# Fitting a nanobody to a helical face of a SiaC family protein

How can a binder cover a greasy patch that is bordered by charges? That was the problem posed by this site on a bacterial SiaC family regulatory phosphoprotein domain-containing protein. Its helices displayed methionine, leucine and aromatic side chains alongside a lysine and several acids. Nonpolar groups give up water readily, whereas charged groups need polar partners in exchange.

The target sequence was: MERLLIGASQKIPLVHMDADKGVIELKGRSTPEDTDKLFGPIIKWVEAYVNEAKPLTIVNFHFEYFNSSSTKALMRLINKMVALEKKDSYEIEINWLYFDEDMLEYGQDFEELSGLTFNFIESDYSNINFDLESY

The starting nanobody was: QVQLVESGGGLVQSGDSLRLSCTASGRLFSRFTIGWYRQAPGKRRELVADIAPDGSTNYADSVKGRFTISRDNTKDTVYLQMNSLKPEDTAVYYCNADREAFGVDYWGKGTQVTVSS

Predicted starting complex, target first:
């Protein structure tokens, strides 16, 4: 399946999703004017990926901020990934990168509500690579 | 996942009391609005009472003064004390845990309350 690559702005995160590498990444800020326009394709991509997932899938979340509509969309997205954990031959590694306590608490909430296990990694938002050419 | 387990239902006579319990799994219990709903055969599920994280409560008009909802976050449990029960209170009672900020809620399997005249 084709990879999904979207460049970041002040309103949308960098999105990098590569089925061949088993990688799913969202980084930056998420305050889209139309949440479904941003997250609809992302959720559909994950739904398709679950059917042909790699033995190891690495998911990286590194948000500076996201609004209330993005919180709900992220919850839906993360719940779609539960199927990857329940398969005998598959493994999912979810990295929740954060710099402040509020973002850590959001990650802990997503972990509990989904039932998945996250790795919590402290990382300054300046460490996010926004250069599309490097992906 | 959040799991909810109701208990305390049964068969009682008109005028009796029952106390329902809803116990939730997970460390997020204190962040949920917990509600009791009921559904009689052939009827829509209706809110009976709920209790917010800050302790504020709502009651359906039909149960005000008779039912009391309370929560104990140290036991991850919400109680519904049902006094002066009437045959009209006969229903399956369901616990609901709502986390509106994340757009999710969870339901228990329900517990039967039957009030004979």
């Amino acid at each position: 399946m084709e990879r999904l690559l979207i460049g970041a702005s002040q309103k949308i995160p960098l999105v990098h999703m590569d089925a061949d590498k088993g990688v799913i990444e969202l980084k930056g800020r998420s305050t889209p004017e139309d949440t479904d326009k941003l997250f609809g394709p992302i959720i559909k991509w994950v739904e398709a990926y679950v059917n042909e997932a790699k033995p190891l899938t690495i998911v990286n979340f590194h948000f500076e901020y996201f609004n209330s509509s993005s919180t709900k969309a992220l919850m839906r997205l993360i719940n779609k990934m539960v199927a990857l954990e329940k398969k005998d031959s598959y493994e999912i590694e979810i990295n929740w990168l954060y710099f402040d306590e509020d973002m850590l608490e959001y990650g802990q909430d997503f972990e509990e509500l989904s039932g998945l296990t996250f790795n919590f990694i402290e990382s300054d938002y300046s460490n996010i690579n926004f250069d599309l050419e490097s992906y | 996942q959040v799991q909810l387990v109701e208990s305390g239902g049964g068969l009682v006579q008109s005028g009796d009391s029952l106390r329902l319990s809803c116990t939730a799994s997970g460390r997020l219990f204190s962040r949920f609005t917990i509600g009791w709903y009921r559904q009689a055969p052939g009827k829509r599920r209706e809110l009976v009472a709920d209790i917010a994280p800050d302790g504020s409560t709502n009651y359906a008009d039909s149960v005000k003064g008779r039912f009391t909802i309370s929560r104990d976050n140290t036991k991850d449990t919400v109680y519904l004390q049902m006094n002066s029960l009437k045959p009209e209170d006969t229903a399956v009672y369901y616990c609901n845990a709502d986390r509106e900020a994340f757009g999710v809620d969870y339901w228990g399997k329900g517990t039967q309350v039957t009030v004979s005249s």

All structures and binding changes here were computed predictions, not measurements. Residues are numbered sequentially along each chain, not by an antibody scheme.

In the starting model, Phe102 of the binder's CDR3 loop nestled among the target's Thr71, Met75, Tyr106, Asp109, Phe110 and Leu113, while CDR1 lay along the target's acidic stretch from Gln108 to Leu113. At each step, a script made replacements in the best binder so far, the working design.

## 1. Alanine 101 to isoleucine, tyrosine 106 to arginine

For the binder carrying these CDR3 replacements, predicted association was disfavored relative to the start, which remained the working design. Ala101 had grazed the target's Ser68, Thr71 and Lys72. The binder's Tyr106 had rested on target Leu113 and hydrogen-bonded to its backbone. The variant could not be placed reliably, and this step alone could not apportion the loss.

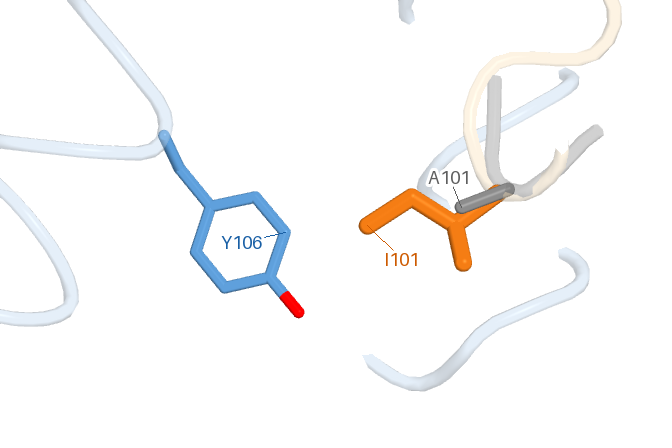
Alanine 101 to isoleucine, with the old side chain in gray, the new one in orange and target Tyr106 in blue. The close-ups each come from a single predicted structure, whose polar contacts are dashed; the discussion ignores those that don't recur across predictions.

## 2. Phenylalanine 102 to glutamine

This replacement was expected to leave the binder far less able to bind, and it was dropped. The ring had fitted against the target's Met75, Phe110, Leu113 and their neighbors, whereas glutamine gave no dependable arrangement. A flexible, polar amide probably could not substitute for that broad nonpolar surface.

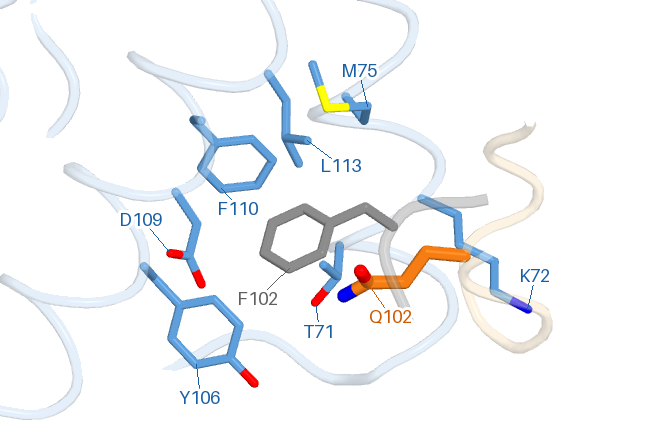
Phenylalanine 102 to glutamine, overlaid on the earlier pose near target Met75, Phe110 and Leu113.

## 3. Arginine 27 to serine, glutamate 100 to leucine, phenylalanine 102 to leucine

Predicted affinity fell sharply, and all three were discarded. Besides the ring at 102, the binder lost Arg27, which had hydrogen-bonded to the backbone of target Gln108 and formed a salt bridge with target Glu111. Its Glu100 had only brushed target Lys72. Without a trustworthy model of the complex, the cause stayed open.

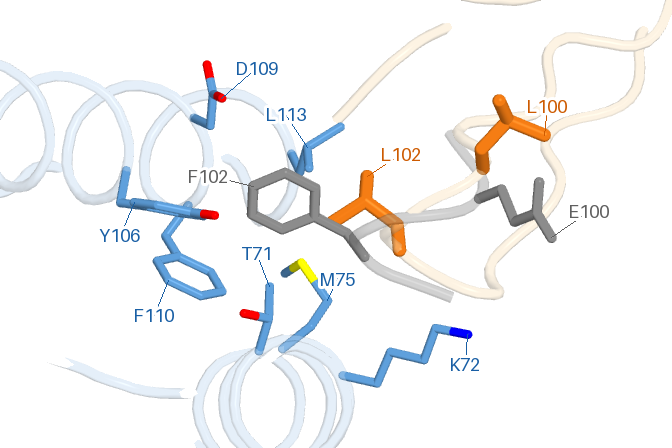
Phenylalanine 102 to leucine and glutamate 100 to leucine, overlaid on the earlier pose near target Lys72, Met75 and Phe110.

## 4. Leucine 28 to isoleucine

This CDR1 replacement was predicted to benefit binding, and it entered the working design. Leucine had leaned on the target's Asp109, Glu112 and Leu113, while isoleucine kept only Glu112 and Leu113. Moving the branch toward the backbone may have drawn hydrocarbon away from the charge of Asp109.

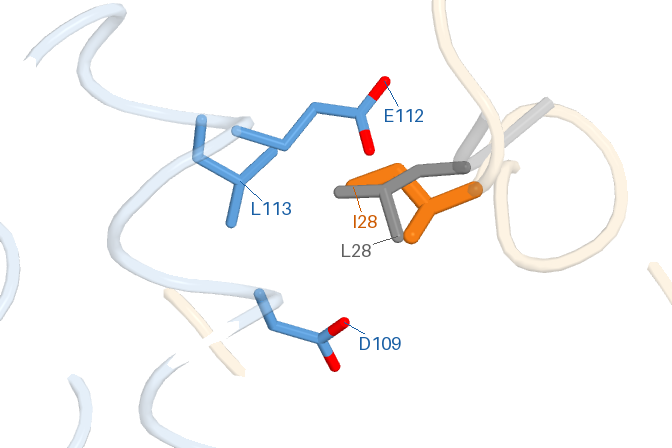
Leucine 28 to isoleucine beside target Asp109, Glu112 and Leu113.

## 5. Glycine 26 to tyrosine, arginine 27 to isoleucine

With this CDR1 pair, modelled association was strongly disfavored, and neither was kept. Gly26 had skimmed target Glu112, which the binder's Arg27 now held through a salt bridge and a backbone hydrogen bond. The variant found no convincing placement. Losing the charge, crowding the loop, or both could have been responsible.

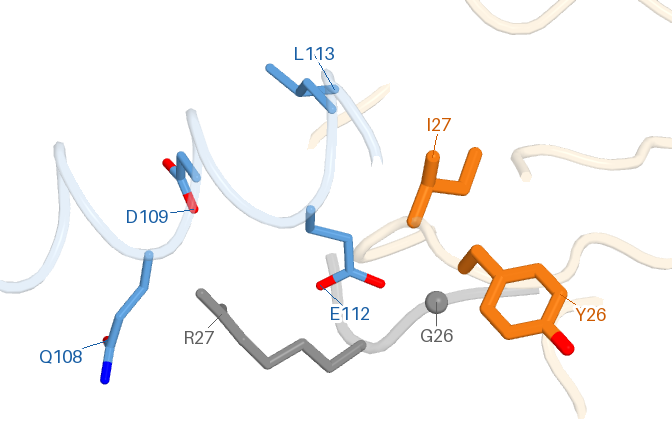
Glycine 26 to tyrosine and arginine 27 to isoleucine, overlaid on the earlier pose near target Gln108 and Glu112.

## 6. Alanine 101 to isoleucine

On its own, this replacement was expected to leave the binder less able to bind, so alanine stayed. Isoleucine kept the faint contacts with the target's Ser68, Thr71 and Lys72 and just reached target Tyr106. The extra bulk apparently bought no useful packing.

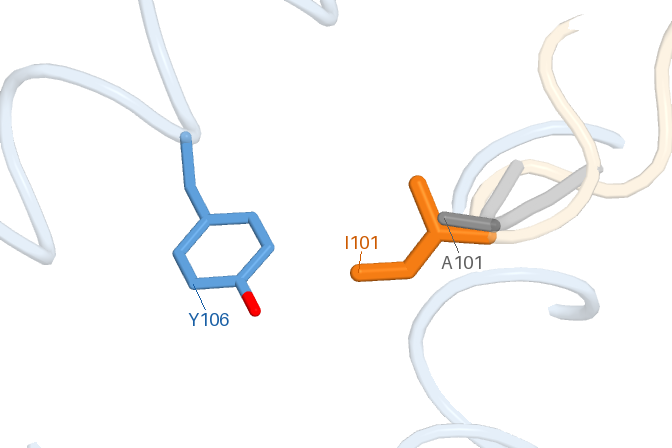
Alanine 101 to isoleucine beside target Tyr106.

## 7. Alanine 101 to aspartate

Predicted affinity went up, and Asp101 was carried forward. It touched the target's Thr71 and Lys72 only lightly, and a backbone hydrogen bond between binder Gln1 and target Glu112 disappeared, so the contacts did not explain the gain. A negative charge near Lys72 may have helped, although no salt bridge appeared.

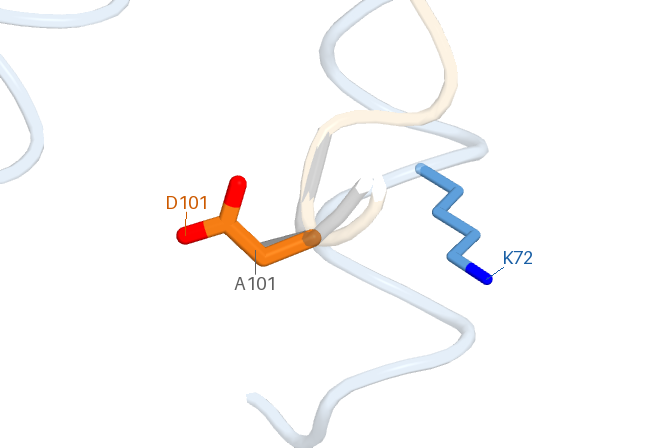
Alanine 101 to aspartate beside target Lys72.

## 8. Isoleucine 28 to leucine, aspartate 98 to leucine, aspartate 101 to alanine

Together these were predicted to be detrimental to binding, and the working design stood. Leu28 again met target Asp109, Ala101 grazed the surface, and binder Arg31 lost contact with target Glu105. Position 98, in CDR3, made no lasting contact either way. Undoing two earlier gains was the likeliest explanation.

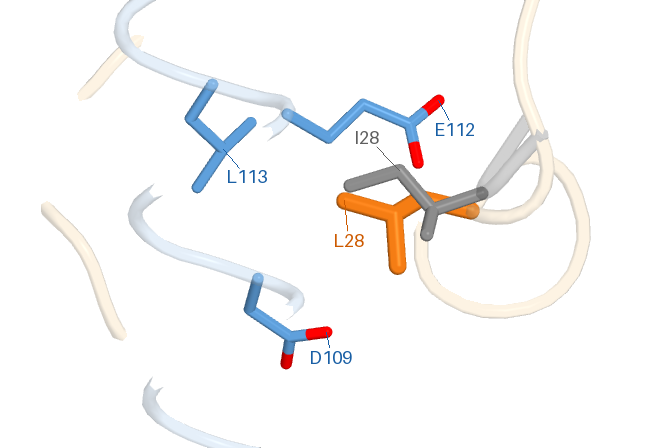
Isoleucine 28 to leucine beside target Asp109, Glu112 and Leu113.

## 9. Aspartate 98 to leucine, phenylalanine 102 to tyrosine, glycine 103 to aspartate

For this variant, computed association was favored over the working design, and all three were adopted. Tyr102 preserved the ring's contacts and added a hydrogen bond to target Asp109. Asp103 settled against target Lys72, which glycine had scarcely reached, while Leu98 had no stable contact. Binder Arg27 gained a salt bridge to Asp109, and binder Arg31 left target Glu105.

A hydroxyl beside an acid and an acid beside a lysine both made chemical sense, but no single replacement could be credited.

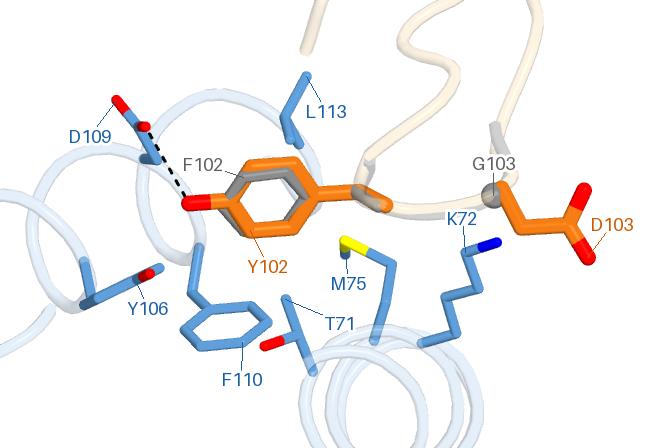
Phenylalanine 102 to tyrosine and glycine 103 to aspartate near target Lys72, Met75 and Asp109.

## 10. Tyrosine 102 to threonine

This replacement was expected to leave the binder much less able to bind, and it was rejected. Tyrosine had both covered the nonpolar patch and bonded to target Asp109, but threonine yielded no reliable complex. Although it kept a hydroxyl, it was presumably too short to do the ring's job.

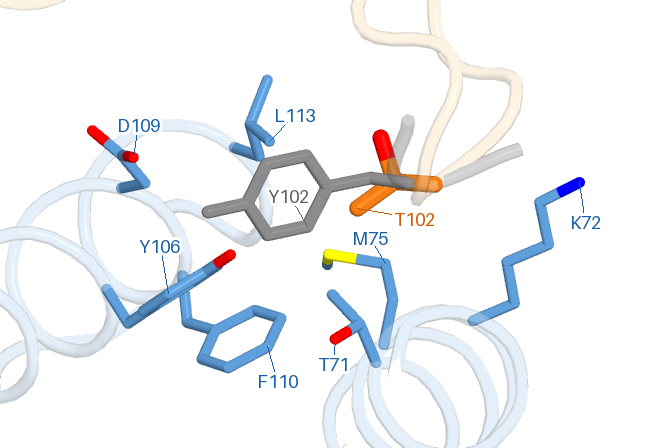
Tyrosine 102 to threonine near target Met75, Asp109 and Phe110.

## 11. Glycine 26 to arginine, tyrosine 102 to tryptophan

Predicted affinity dropped steeply, and the pair was set aside. The binder's position on the target became uncertain. Tryptophan may have been too large for the space tyrosine filled, or arginine may have disturbed CDR1 where glycine had brushed target Glu112.

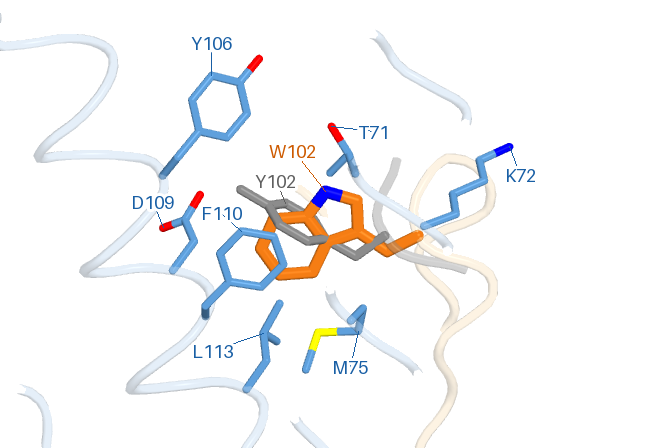
Tyrosine 102 to tryptophan, overlaid on the earlier pose near target Met75, Asp109 and Phe110.

## 12. Aspartate 101 to methionine

This replacement was predicted to be highly detrimental to binding, so aspartate remained. Methionine kept the glancing contacts with target Thr71 and Lys72 and extended to target Tyr106, while binder Arg27 lost its salt bridge to target Asp109. As with isoleucine, a larger nonpolar group seemed unsuited here, and this time a possibly useful charge went too.

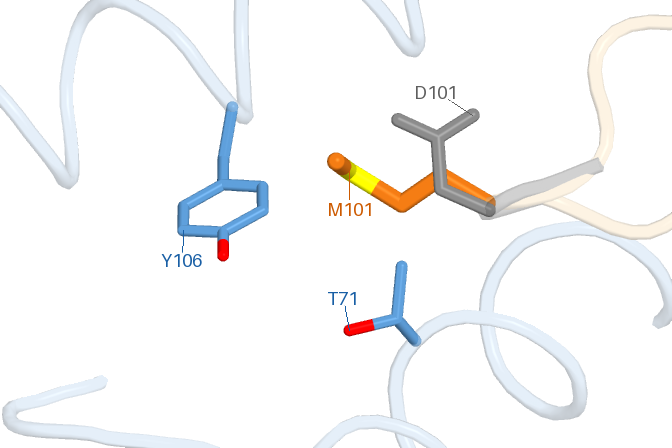
Aspartate 101 to methionine beside target Thr71 and Tyr106.

## 13. Phenylalanine 32 to leucine, aspartate 101 to alanine, tyrosine 102 to phenylalanine

Modelled association was heavily disfavored, and the working design was unchanged. In CDR1, Leu32 gave up phenylalanine's contact with target Leu113. Ala101 lacked the charge near target Lys72, and Phe102 kept its packing but lost the hydrogen bond to target Asp109. Binder Gln1 regained its backbone bond to target Glu112, evidently without compensating.

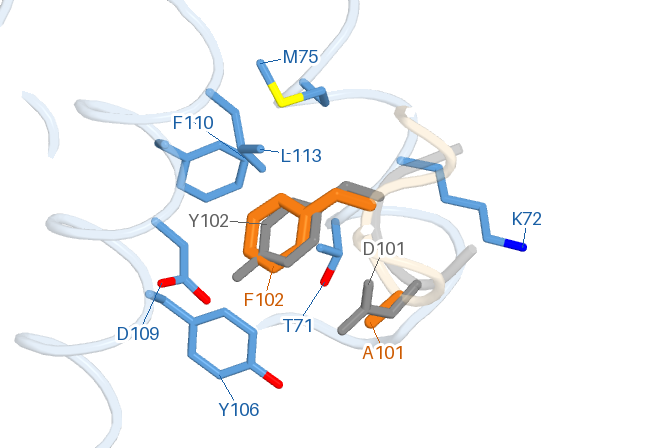
Tyrosine 102 to phenylalanine and aspartate 101 to alanine near target Thr71, Lys72 and Asp109.

## 14. Phenylalanine 32 to leucine

Alone, this replacement was expected to leave the binder about as able to bind, and it was not adopted. The contact with target Leu113 again vanished, and the bond from binder Gln1 to target Glu112 returned. This suggested that the previous loss arose at position 101, position 102 or both.

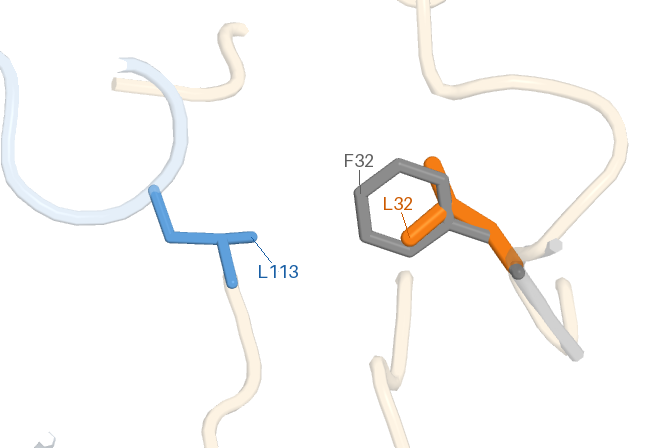
Phenylalanine 32 to leucine beside target Leu113.

## 15. Phenylalanine 32 to leucine, arginine 99 to glutamine

Predicted affinity rose, and both joined the working design. Arg99, in CDR3, had formed a salt bridge with target Asp109 and pressed against target Leu113. Glutamine merely brushed Leu113, and Leu32 held no steady contact. Meanwhile, the backbones of binder Gln1 and Ile28 gained hydrogen bonds to target Glu112, and binder Arg27 gained one to the backbone of target Gln108.

Since Leu32 alone had been neutral, glutamine appeared to make the difference, at least in its company. The shorter side chain may have let CDR1 seat better.

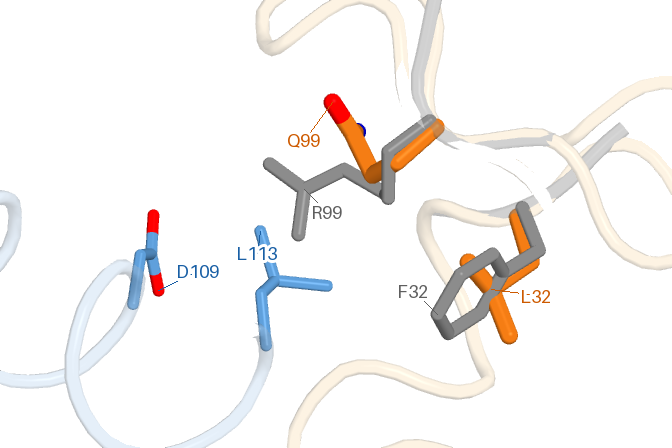
Arginine 99 to glutamine and phenylalanine 32 to leucine beside target Asp109 and Leu113.

## 16. Aspartate 101 to phenylalanine, valine 104 to tyrosine

These CDR3 replacements were predicted to be severely detrimental to binding and were discarded. Phe101 lay against target Thr71 and Tyr106, while binder Tyr102 lost its contact with that same tyrosine. Tyr104 kept valine's contact with target Leu113 but not with target Met75. The binder's own Tyr106 lost its hydrogen bond to Leu113, and its Gln1 switched from target Glu112 to Ser114. The added rings may have crowded the loop out of position.

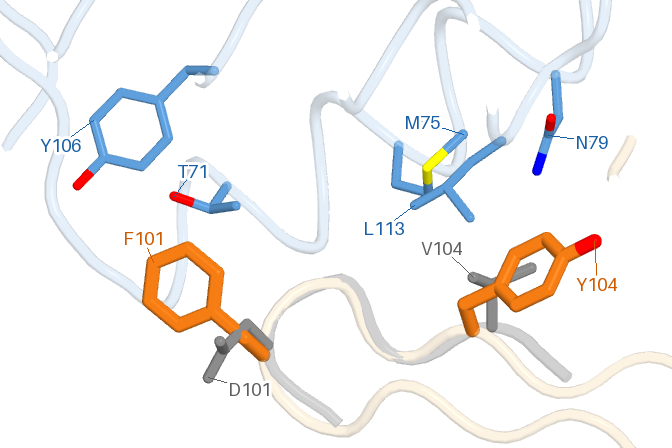
Aspartate 101 to phenylalanine and valine 104 to tyrosine near target Thr71, Met75, Tyr106 and Leu113.

## What the predictions favored

The best design came from step 15 and was predicted to bind far better than the start, with a confidently modelled interface. It carried Ile28, Leu32, Leu98, Gln99, Asp101, Tyr102 and Asp103.

Its sequence was: QVQLVESGGGLVQSGDSLRLSCTASGRIFSRLTIGWYRQAPGKRRELVADIAPDGSTNYADSVKGRFTISRDNTKDTVYLQMNSLKPEDTAVYYCNALQEDYDVDYWGKGTQVTVSS

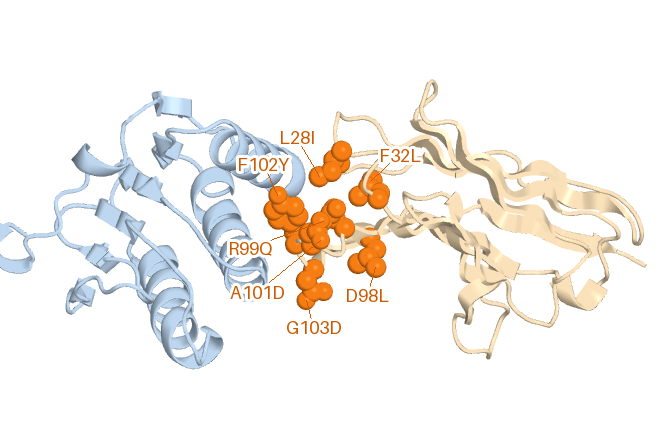
The final complex, with the target in pale blue, the binder in pale orange and side chains that differ from the start as orange spheres.

The predictions favored a six-membered aromatic ring at binder position 102, covering target Met75, Phe110 and Leu113. The best design used tyrosine, which also bonded to target Asp109. The binder's Val104 and Tyr106 extended the nonpolar cover over Leu113.

Around that center, they favored complementary charges, with binder Arg27 and Arg31 facing the target's acids and binder Asp101 and Asp103 near target Lys72. Isoleucine was preferred to leucine at binder position 28. At 99, alongside Leu32, glutamine was preferred to arginine, so not every salt bridge was worth keeping.

The clearest things to avoid were glutamine or threonine at binder position 102 and bulky nonpolar side chains at 101. Variants that replaced the binder's Gly26, Arg27, Val104 or Tyr106, or put leucine or tryptophan at 102, were also predicted to bind worse, although those replacements were only ever tried in combinations.